The target is a bacterial ATP-binding cassette domain-containing protein.

Target sequence: MSEQKTSEPVIECRDLVCGYGDVAVLEDVNVEIFRGEIAALLGGSGSGKSTLLKTIVGLLPPLSGEIRLLGEDIYAMTPKERSRVLRRTGMLYQYGALFGSRTIYDNISLPLRQHTNLPEPVIREMVRQKLALVGLEGLEFRLPADVSGGQRKRVALARATIMDPEIVFADEPSAGLDPVVAAGLDALLRQMQRLFGVTMVVVTHELESIKILADRVVMLADGRVRAVGTVEELSNSDDEIVYNFFHRVPPDYVDAGDGGSSVLDAMADSQS

Starting nanobody, numbered sequentially along its chain: EVQLVESGGGLVQAGGSLRLSCVASGITRFNGTQAWYRQPPGNERDWVATIFFSFPAYADSVKGRFTVSRDNAKNTLYLQMNSLEPEDTATYYCWDLRNFIWGQGTLVTVSS

The two are predicted to dock like this:
């Protein structure tokens, strides 16, 4: 582990089963995510993207199998040891990640105050520089409710990166944003990965974000990892589910006999 | 594994100078935030200086006398200490934010 300078996995899943209680959501998960890449966890609603993310970041123990984060099995660690590993990661949450009763400054600086003894003037300068990087210089005094949704996402990104983490996890980072604002955030994520060399794991169902961001895609479907590869590889996949996801088939509104009723009829008839 | 090793401490007369070094090994990038702390005998560890990217910051007690710098090519953090006073006597520690690690420390003794 000492002097590795090439693709070393920072996340390793081996025969992993994720779920709740005795109900598996994902089975047979075998995935590696490598240092310095942007990996996208792709799938539709209910595909298990969030469940896998929760297991990776220590919030949901696996039902079976093994997962390592930065070379460590965080579920086999004491709380103190786990906290040390997780401090080397940052999290950009989909919703409500900012403390609404605290200023933008207080939200971004909180990890530094919790985990370091850096004096306030140093923390202030670090926060000022992160805000400038994400295009929000001068907003330190505002509350989260006083800025736009896109601006709140950039604040969350500043907080997620203030500790100079090795990995940033982003859960649906562009969800709820109009296309121009979403593209801007995607470009900023890519820029920060390039500038800091940070590994990113992005959970999303949005193909346009994946085209901007992803070096590799891990596609989830039918309770399992369906495919792993580049955007180009998955776009040309022999797997019909993967191919159809990447090649959004336009609706067939014109048909010589069974127009738009066939889907409902098929669902009503299907019982196996 | 990431390690930090301090060197350059020793015994010096008041008014003298020392240059401390902190060499990092097992690290891909030494370009984030590093700091110097010191622990006087029988006291808690105190902040001395931080380098954040290219921006240094100093405790009031050392401002104007100490200079922090970093050589990214050598993965080395430096602390130049001038006009030393007996109150500067302490074990000096290097700290790295990204890896949350400390060096072993190097003792500086300033005699009056």

Every structure and every effect on binding described here is a computed prediction, not a measurement.

True or false: editing the starting nanobody with Phe55Val and Leu97Ser weakens its predicted binding? True, and by a wide margin. Binder Phe55 rests against target Gln129, while valine finds no lasting partner. Binder Leu97, in CDR3, sits against the hydrophobic target residues Leu112 and Met163; serine trades these for a hydrogen bond to target Asp164. The nanobody also shifts, bringing its Arg29 near the target's similarly charged Arg35. Lost packing is a plausible cause, though the two edits cannot be separated here. The starting nanobody remains the working design.

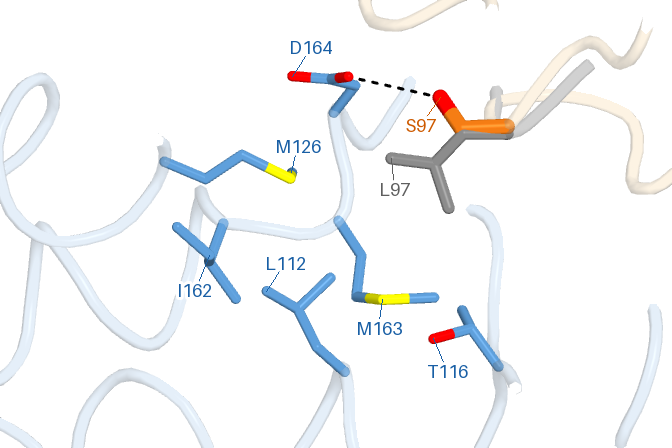
Leu97Ser beside target Leu112, Met163 and Asp164, with the old side chain in gray, the new one in orange and target residues in blue. In every panel, a dashed line is a polar contact in that particular model; only those that persist from model to model count as bonds in the text.

Is a candidate with Leu97Phe predicted to bind worse than the working design? Yes, far worse. The ring keeps leucine's contacts with target Leu112 and Met163 and also reaches target Thr116, Leu118 and Met126. Touching more residues need not mean fitting better: a broad, rigid ring may suit this hydrophobic patch less well than a branched chain does. Leucine stays.

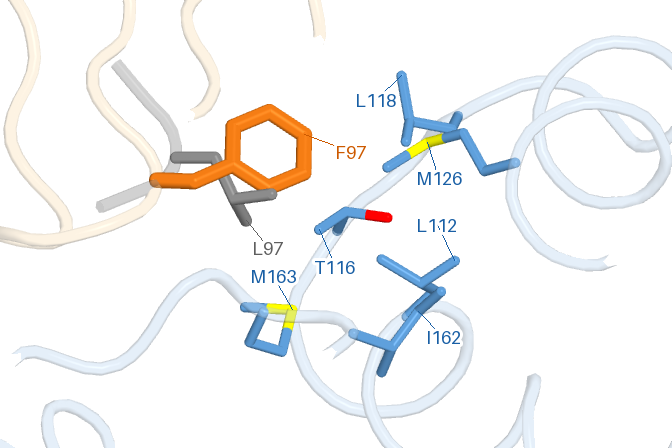
Leu97Phe among target Leu112, Thr116, Leu118, Met126 and Met163.

What happens to predicted affinity when Thr50Arg is introduced into the binder? It falls sharply. In CDR2, the compact Thr50 lies against target Val122, whereas arginine leaves that contact and only grazes target Glu125, Met126 and Gln129. Binder Phe52 also loses target Met126, and binder Trp95 loses target Thr116, although new contacts form elsewhere. A long, charged side chain probably fits poorly where a short one meets a nonpolar surface, and the edit is dropped.

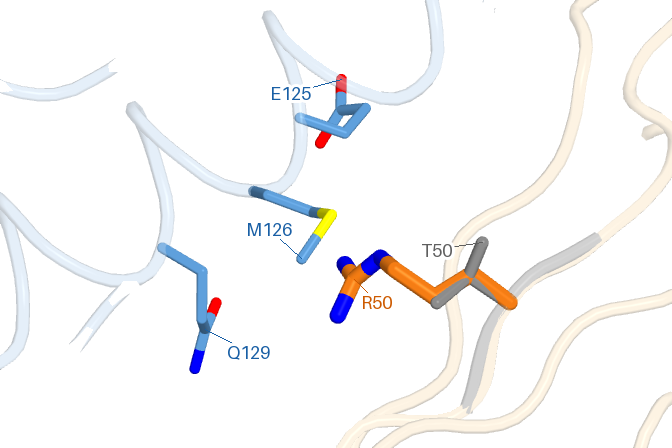
Thr50Arg near target Glu125, Met126 and Gln129, with the old binder laid onto the new pose.

Should we expect Phe52Glu with Arg98Phe to leave binding intact, or change it? Change it, much for the worse in the prediction. Binder Phe52, in CDR2, covers target Met126 and Gln129, and binder Arg98, in CDR3, lies along the target's acidic Asp164 and Glu166. The edited nanobody cannot be placed reliably, so its contacts are unknown. Either a charge beside methionine or a nonpolar ring beside two acids could be costly. Neither edit is kept.

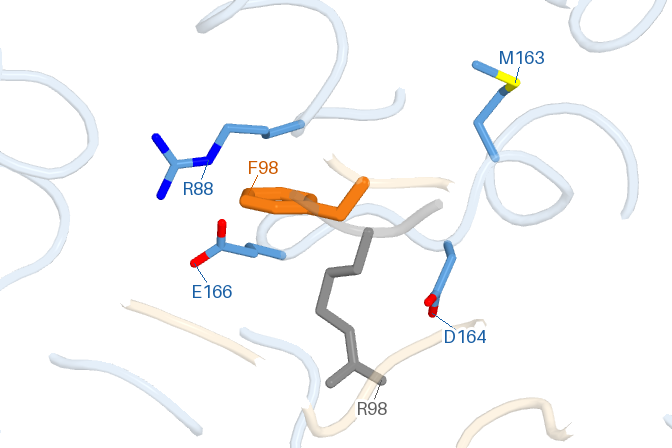
Arg98Phe with target Arg88, Met163, Asp164 and Glu166.

Is predicted binding enhanced by Thr33Tyr together with Leu97Phe? No, it is greatly diminished. In CDR1, binder Thr33 touches target Met126, and tyrosine extends that contact to target Val122. Binder Phe97 again spreads beyond leucine's partners, now to target Thr116, Leu118 and Asp164. Meanwhile binder Thr50, Trp95 and Arg98 lose their packing against target Val122, Thr116 and Asp164, respectively, which suggests that the larger rings displace their neighbours. Leu97Phe is already harmful alone, so this says little about Thr33Tyr. Both are set aside.

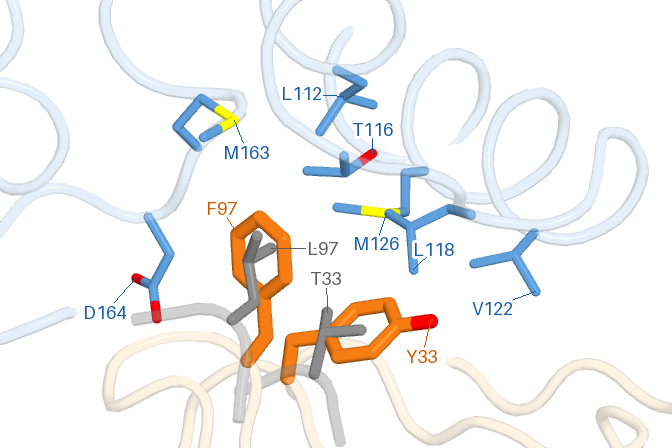
Leu97Phe and Thr33Tyr with target Leu112, Thr116, Leu118, Val122, Met126, Met163 and Asp164.

True or false: the Leu97Tyr candidate is modelled to bind less tightly than the working design? True, much less tightly. Where leucine settles against target Leu112 and Met163, tyrosine yields no trustworthy arrangement of the complex. It brings phenylalanine's bulk plus a hydroxyl that needs a polar partner, so the result supports the idea that this site disfavors aromatic rings. The working design is unchanged.

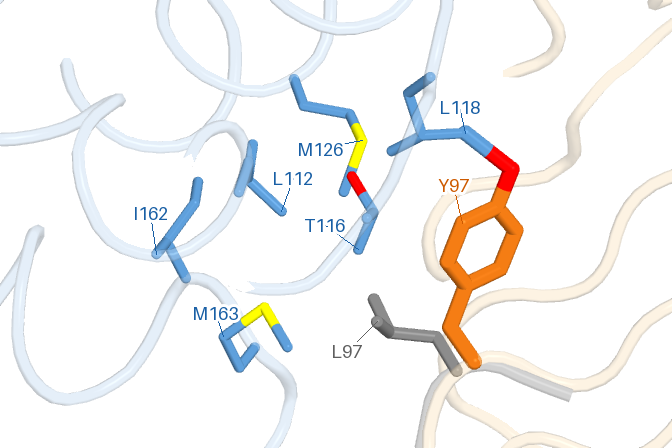
Leu97Tyr among target Leu112, Leu118, Met126, Ile162 and Met163.

Is the Phe52Leu candidate a worse binder in the prediction? Yes, worse, though the drop is smaller than those so far. Leucine retains the ring's contacts with target Met126 and Gln129 and adds target Glu125, but binder Leu97 loses touch with target Leu112. Hydrophobicity alone seems insufficient at binder position 52, where a flat ring may seat the nanobody better. The edit is not adopted.

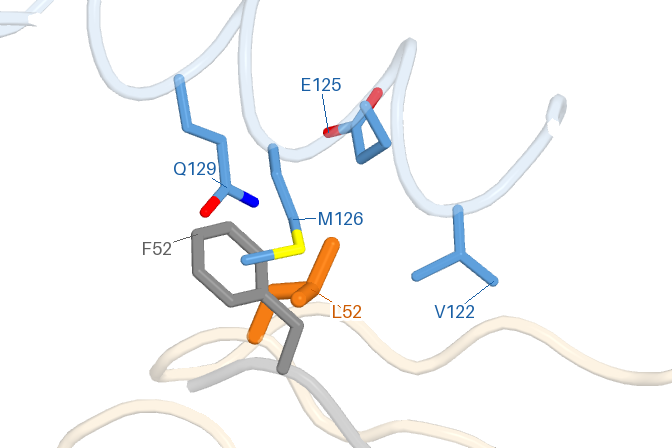
Phe52Leu beside target Val122, Glu125, Met126 and Gln129.

What happens to computed affinity when the binder takes on Arg29Tyr and Phe100Arg? It holds about steady. In CDR1, Tyr29 keeps arginine's contact with target Gly197 and adds target Arg35. In CDR3, Phe100 leans on target Arg87, His115 and Met163; arginine keeps the first two and hydrogen-bonds to the backbone of target Arg87, at the price of bringing positive charges together. Gains and losses may cancel, or both positions may be tolerant. With no clear advantage, the pair is left behind.

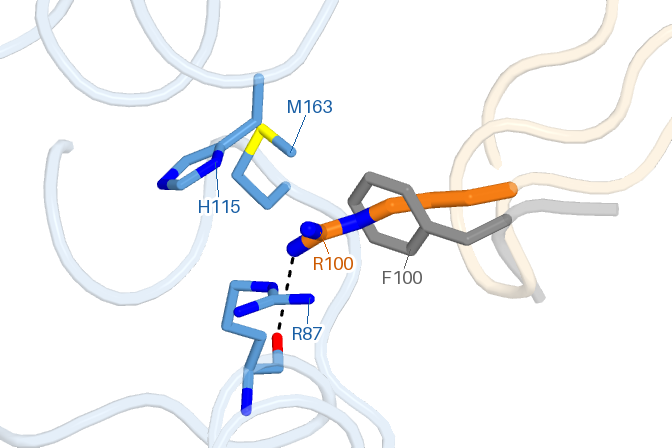
Phe100Arg with target Arg87, His115 and Met163.

Should we expect binding to stay intact or to change with Gly26Ser and Thr33Arg? To change, with a large predicted loss. Both edits lie in the binder's CDR1, where Gly26 has no stable contact with the target and Thr33 meets target Met126. No dependable binding position emerges for this candidate. A long, charged arginine beside methionine is one suspect, but replacing a flexible glycine could also alter the loop. Neither edit goes forward.

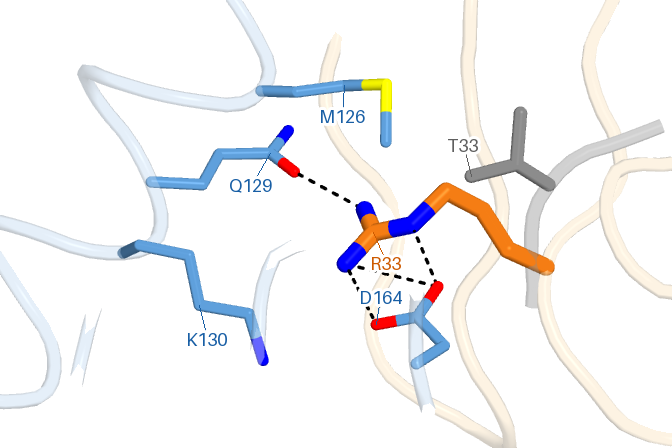
Thr33Arg near target Met126, Gln129, Lys130 and Asp164.

Do Arg29Phe and Arg98Tyr enhance modelled binding? No, they diminish it severely. In the working design, Arg29 touches target Gly197 and Arg98 meets target Asp164 and Glu166; with both replaced, the complex is too uncertain to read contacts from. As in the earlier pair containing Arg98Phe, a positive charge is removed from beside an acidic patch. That is a reasonable shared explanation, although neither candidate isolates it. Both arginines stay.

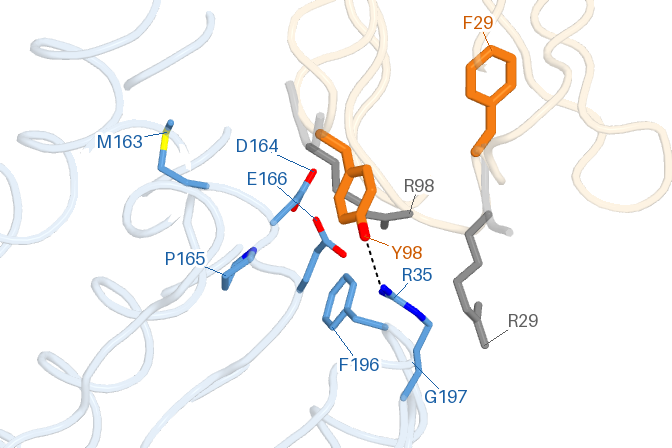
Arg98Tyr and Arg29Phe with target Arg35, Asp164, Glu166, Phe196 and Gly197.

True or false: a candidate carrying Phe52Tyr and Ala57Phe is predicted to bind less tightly than the working design? False; it is predicted to bind more tightly. Binder Tyr52 preserves an aromatic ring against target Met126 and Gln129. Also in CDR2, Ala57 only brushes target Val122, whereas phenylalanine lies against both Val122 and Glu125 of that target helix. Filling this underused space is a likely source of the gain, but the credit belongs to the pair. This candidate becomes the working design.

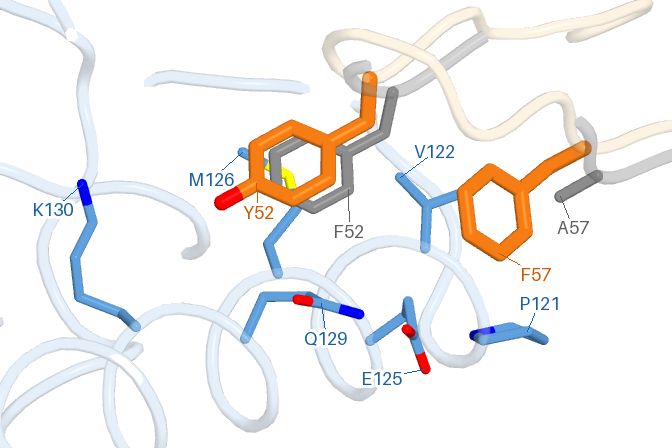
Phe52Tyr and Ala57Phe beside target Val122, Glu125, Met126 and Gln129.

Is the new working design expected to bind worse once Asn99Tyr is added? No, its predicted binding is better. In CDR3, Asn99 scarcely reaches target Arg88 and Glu166, while tyrosine rests against Glu166. Binder Arg98 gives up a hydrogen bond to the backbone of target Asp164, so the ring's broader contact appears to outweigh that loss. Asn99Tyr joins the working design.

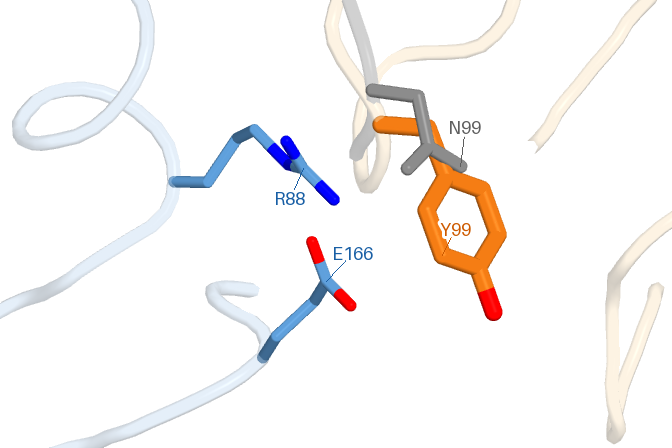
Asn99Tyr with target Arg88 and Glu166.

What happens to predicted affinity when Thr28Ile and Gly32Asn enter the binder's CDR1? It stays roughly level. Binder Thr28 skims target Arg35, and isoleucine makes no persistent contact. Binder Gly32 hardly meets target Asp164, whereas asparagine packs and hydrogen-bonds there. Binder Arg98 also gains hydrogen bonds to the backbones of target Asp164 and Phe196. The contacts do not explain the lack of gain, though new hydrogen bonds often just replace ones made with water. These edits are not kept.

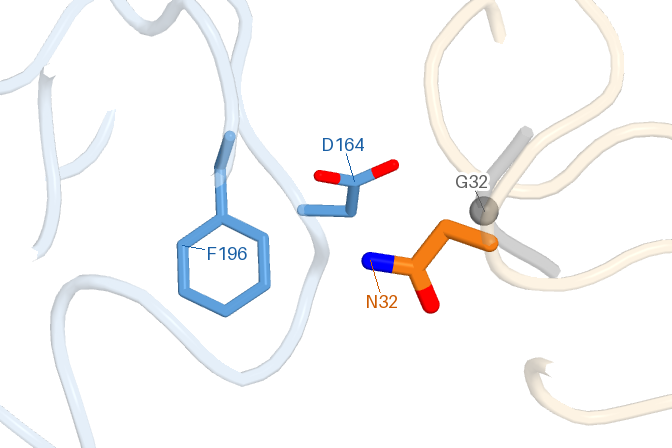
Gly32Asn near target Asp164 and Phe196.

Should we expect Leu97Ser alone to leave the working design's binding intact, or change it? Change it, and the predicted decline is steep. Leucine's packing against target Leu112 and Met163 shrinks to a faint touch on Met163, and a regained hydrogen bond from binder Arg98 to the backbone of target Asp164 does not compensate. Small, polar serine probably leaves the hydrophobic patch unfilled, which may also account for much of the first candidate's loss. Leu97 is retained.

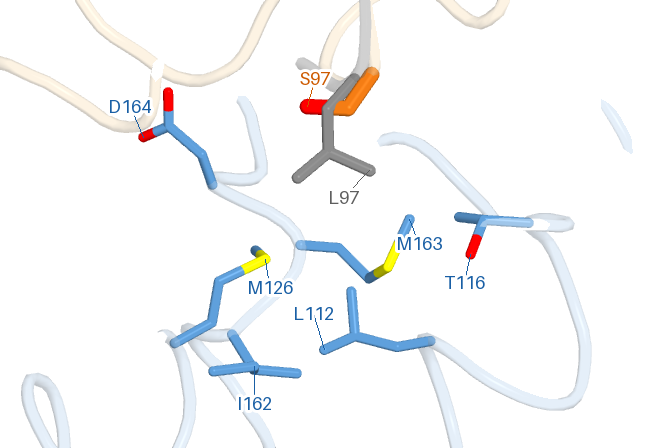
Leu97Ser among target Leu112, Thr116, Met126, Ile162, Met163 and Asp164.

The best design overall carries Phe52Tyr, Ala57Phe and Asn99Tyr. It is predicted to bind far better than the starting nanobody, with a confidently modelled interface.

Its sequence is: EVQLVESGGGLVQAGGSLRLSCVASGITRFNGTQAWYRQPPGNERDWVATIYFSFPFYADSVKGRFTVSRDNAKNTLYLQMNSLEPEDTATYYCWDLRYFIWGQGTLVTVSS

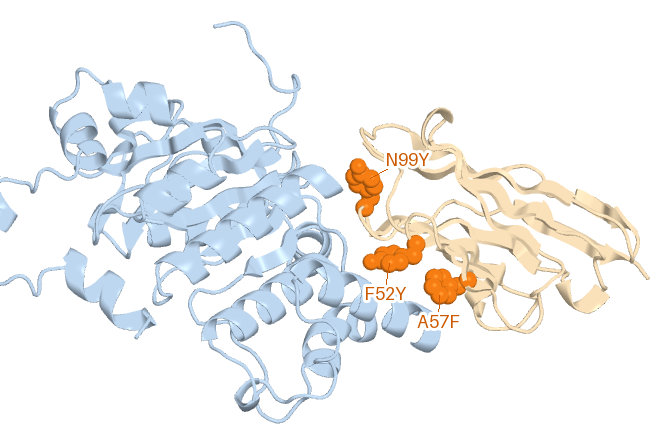
The whole final complex, with the target in pale blue, the binder in pale orange and the side chains from Phe52Tyr, Ala57Phe and Asn99Tyr as orange spheres.

Against this target, the predictions favor a medium-sized, branched hydrophobic side chain at binder position 97, facing target Leu112 and Met163. Leucine does much better there than serine, phenylalanine or tyrosine. Beside it, they favor Tyr99 against target Glu166 and appear to favor Arg98, which forms a salt bridge with target Asp164 in the best design, although that arginine is only ever replaced alongside another edit.

Along the target helix bearing Val122, Glu125, Met126 and Gln129, the favored binder has a compact threonine at position 50 and aromatic rings at 52 and 57. Binder Tyr37, Trp47 and Trp95 cover the target stretch from Thr116 to Val122, with no alternatives tested, while binder positions 29 and 100 tolerate at least one joint change. The predictions argue against arginine at binder position 50 and leucine at 52 and, less certainly, against bulky residues at 33 or a negative charge at 52. Overall, they favor adding rings where the binder only just reaches the target, as at 57 and 99, while preserving the size and chemistry of side chains that already fit.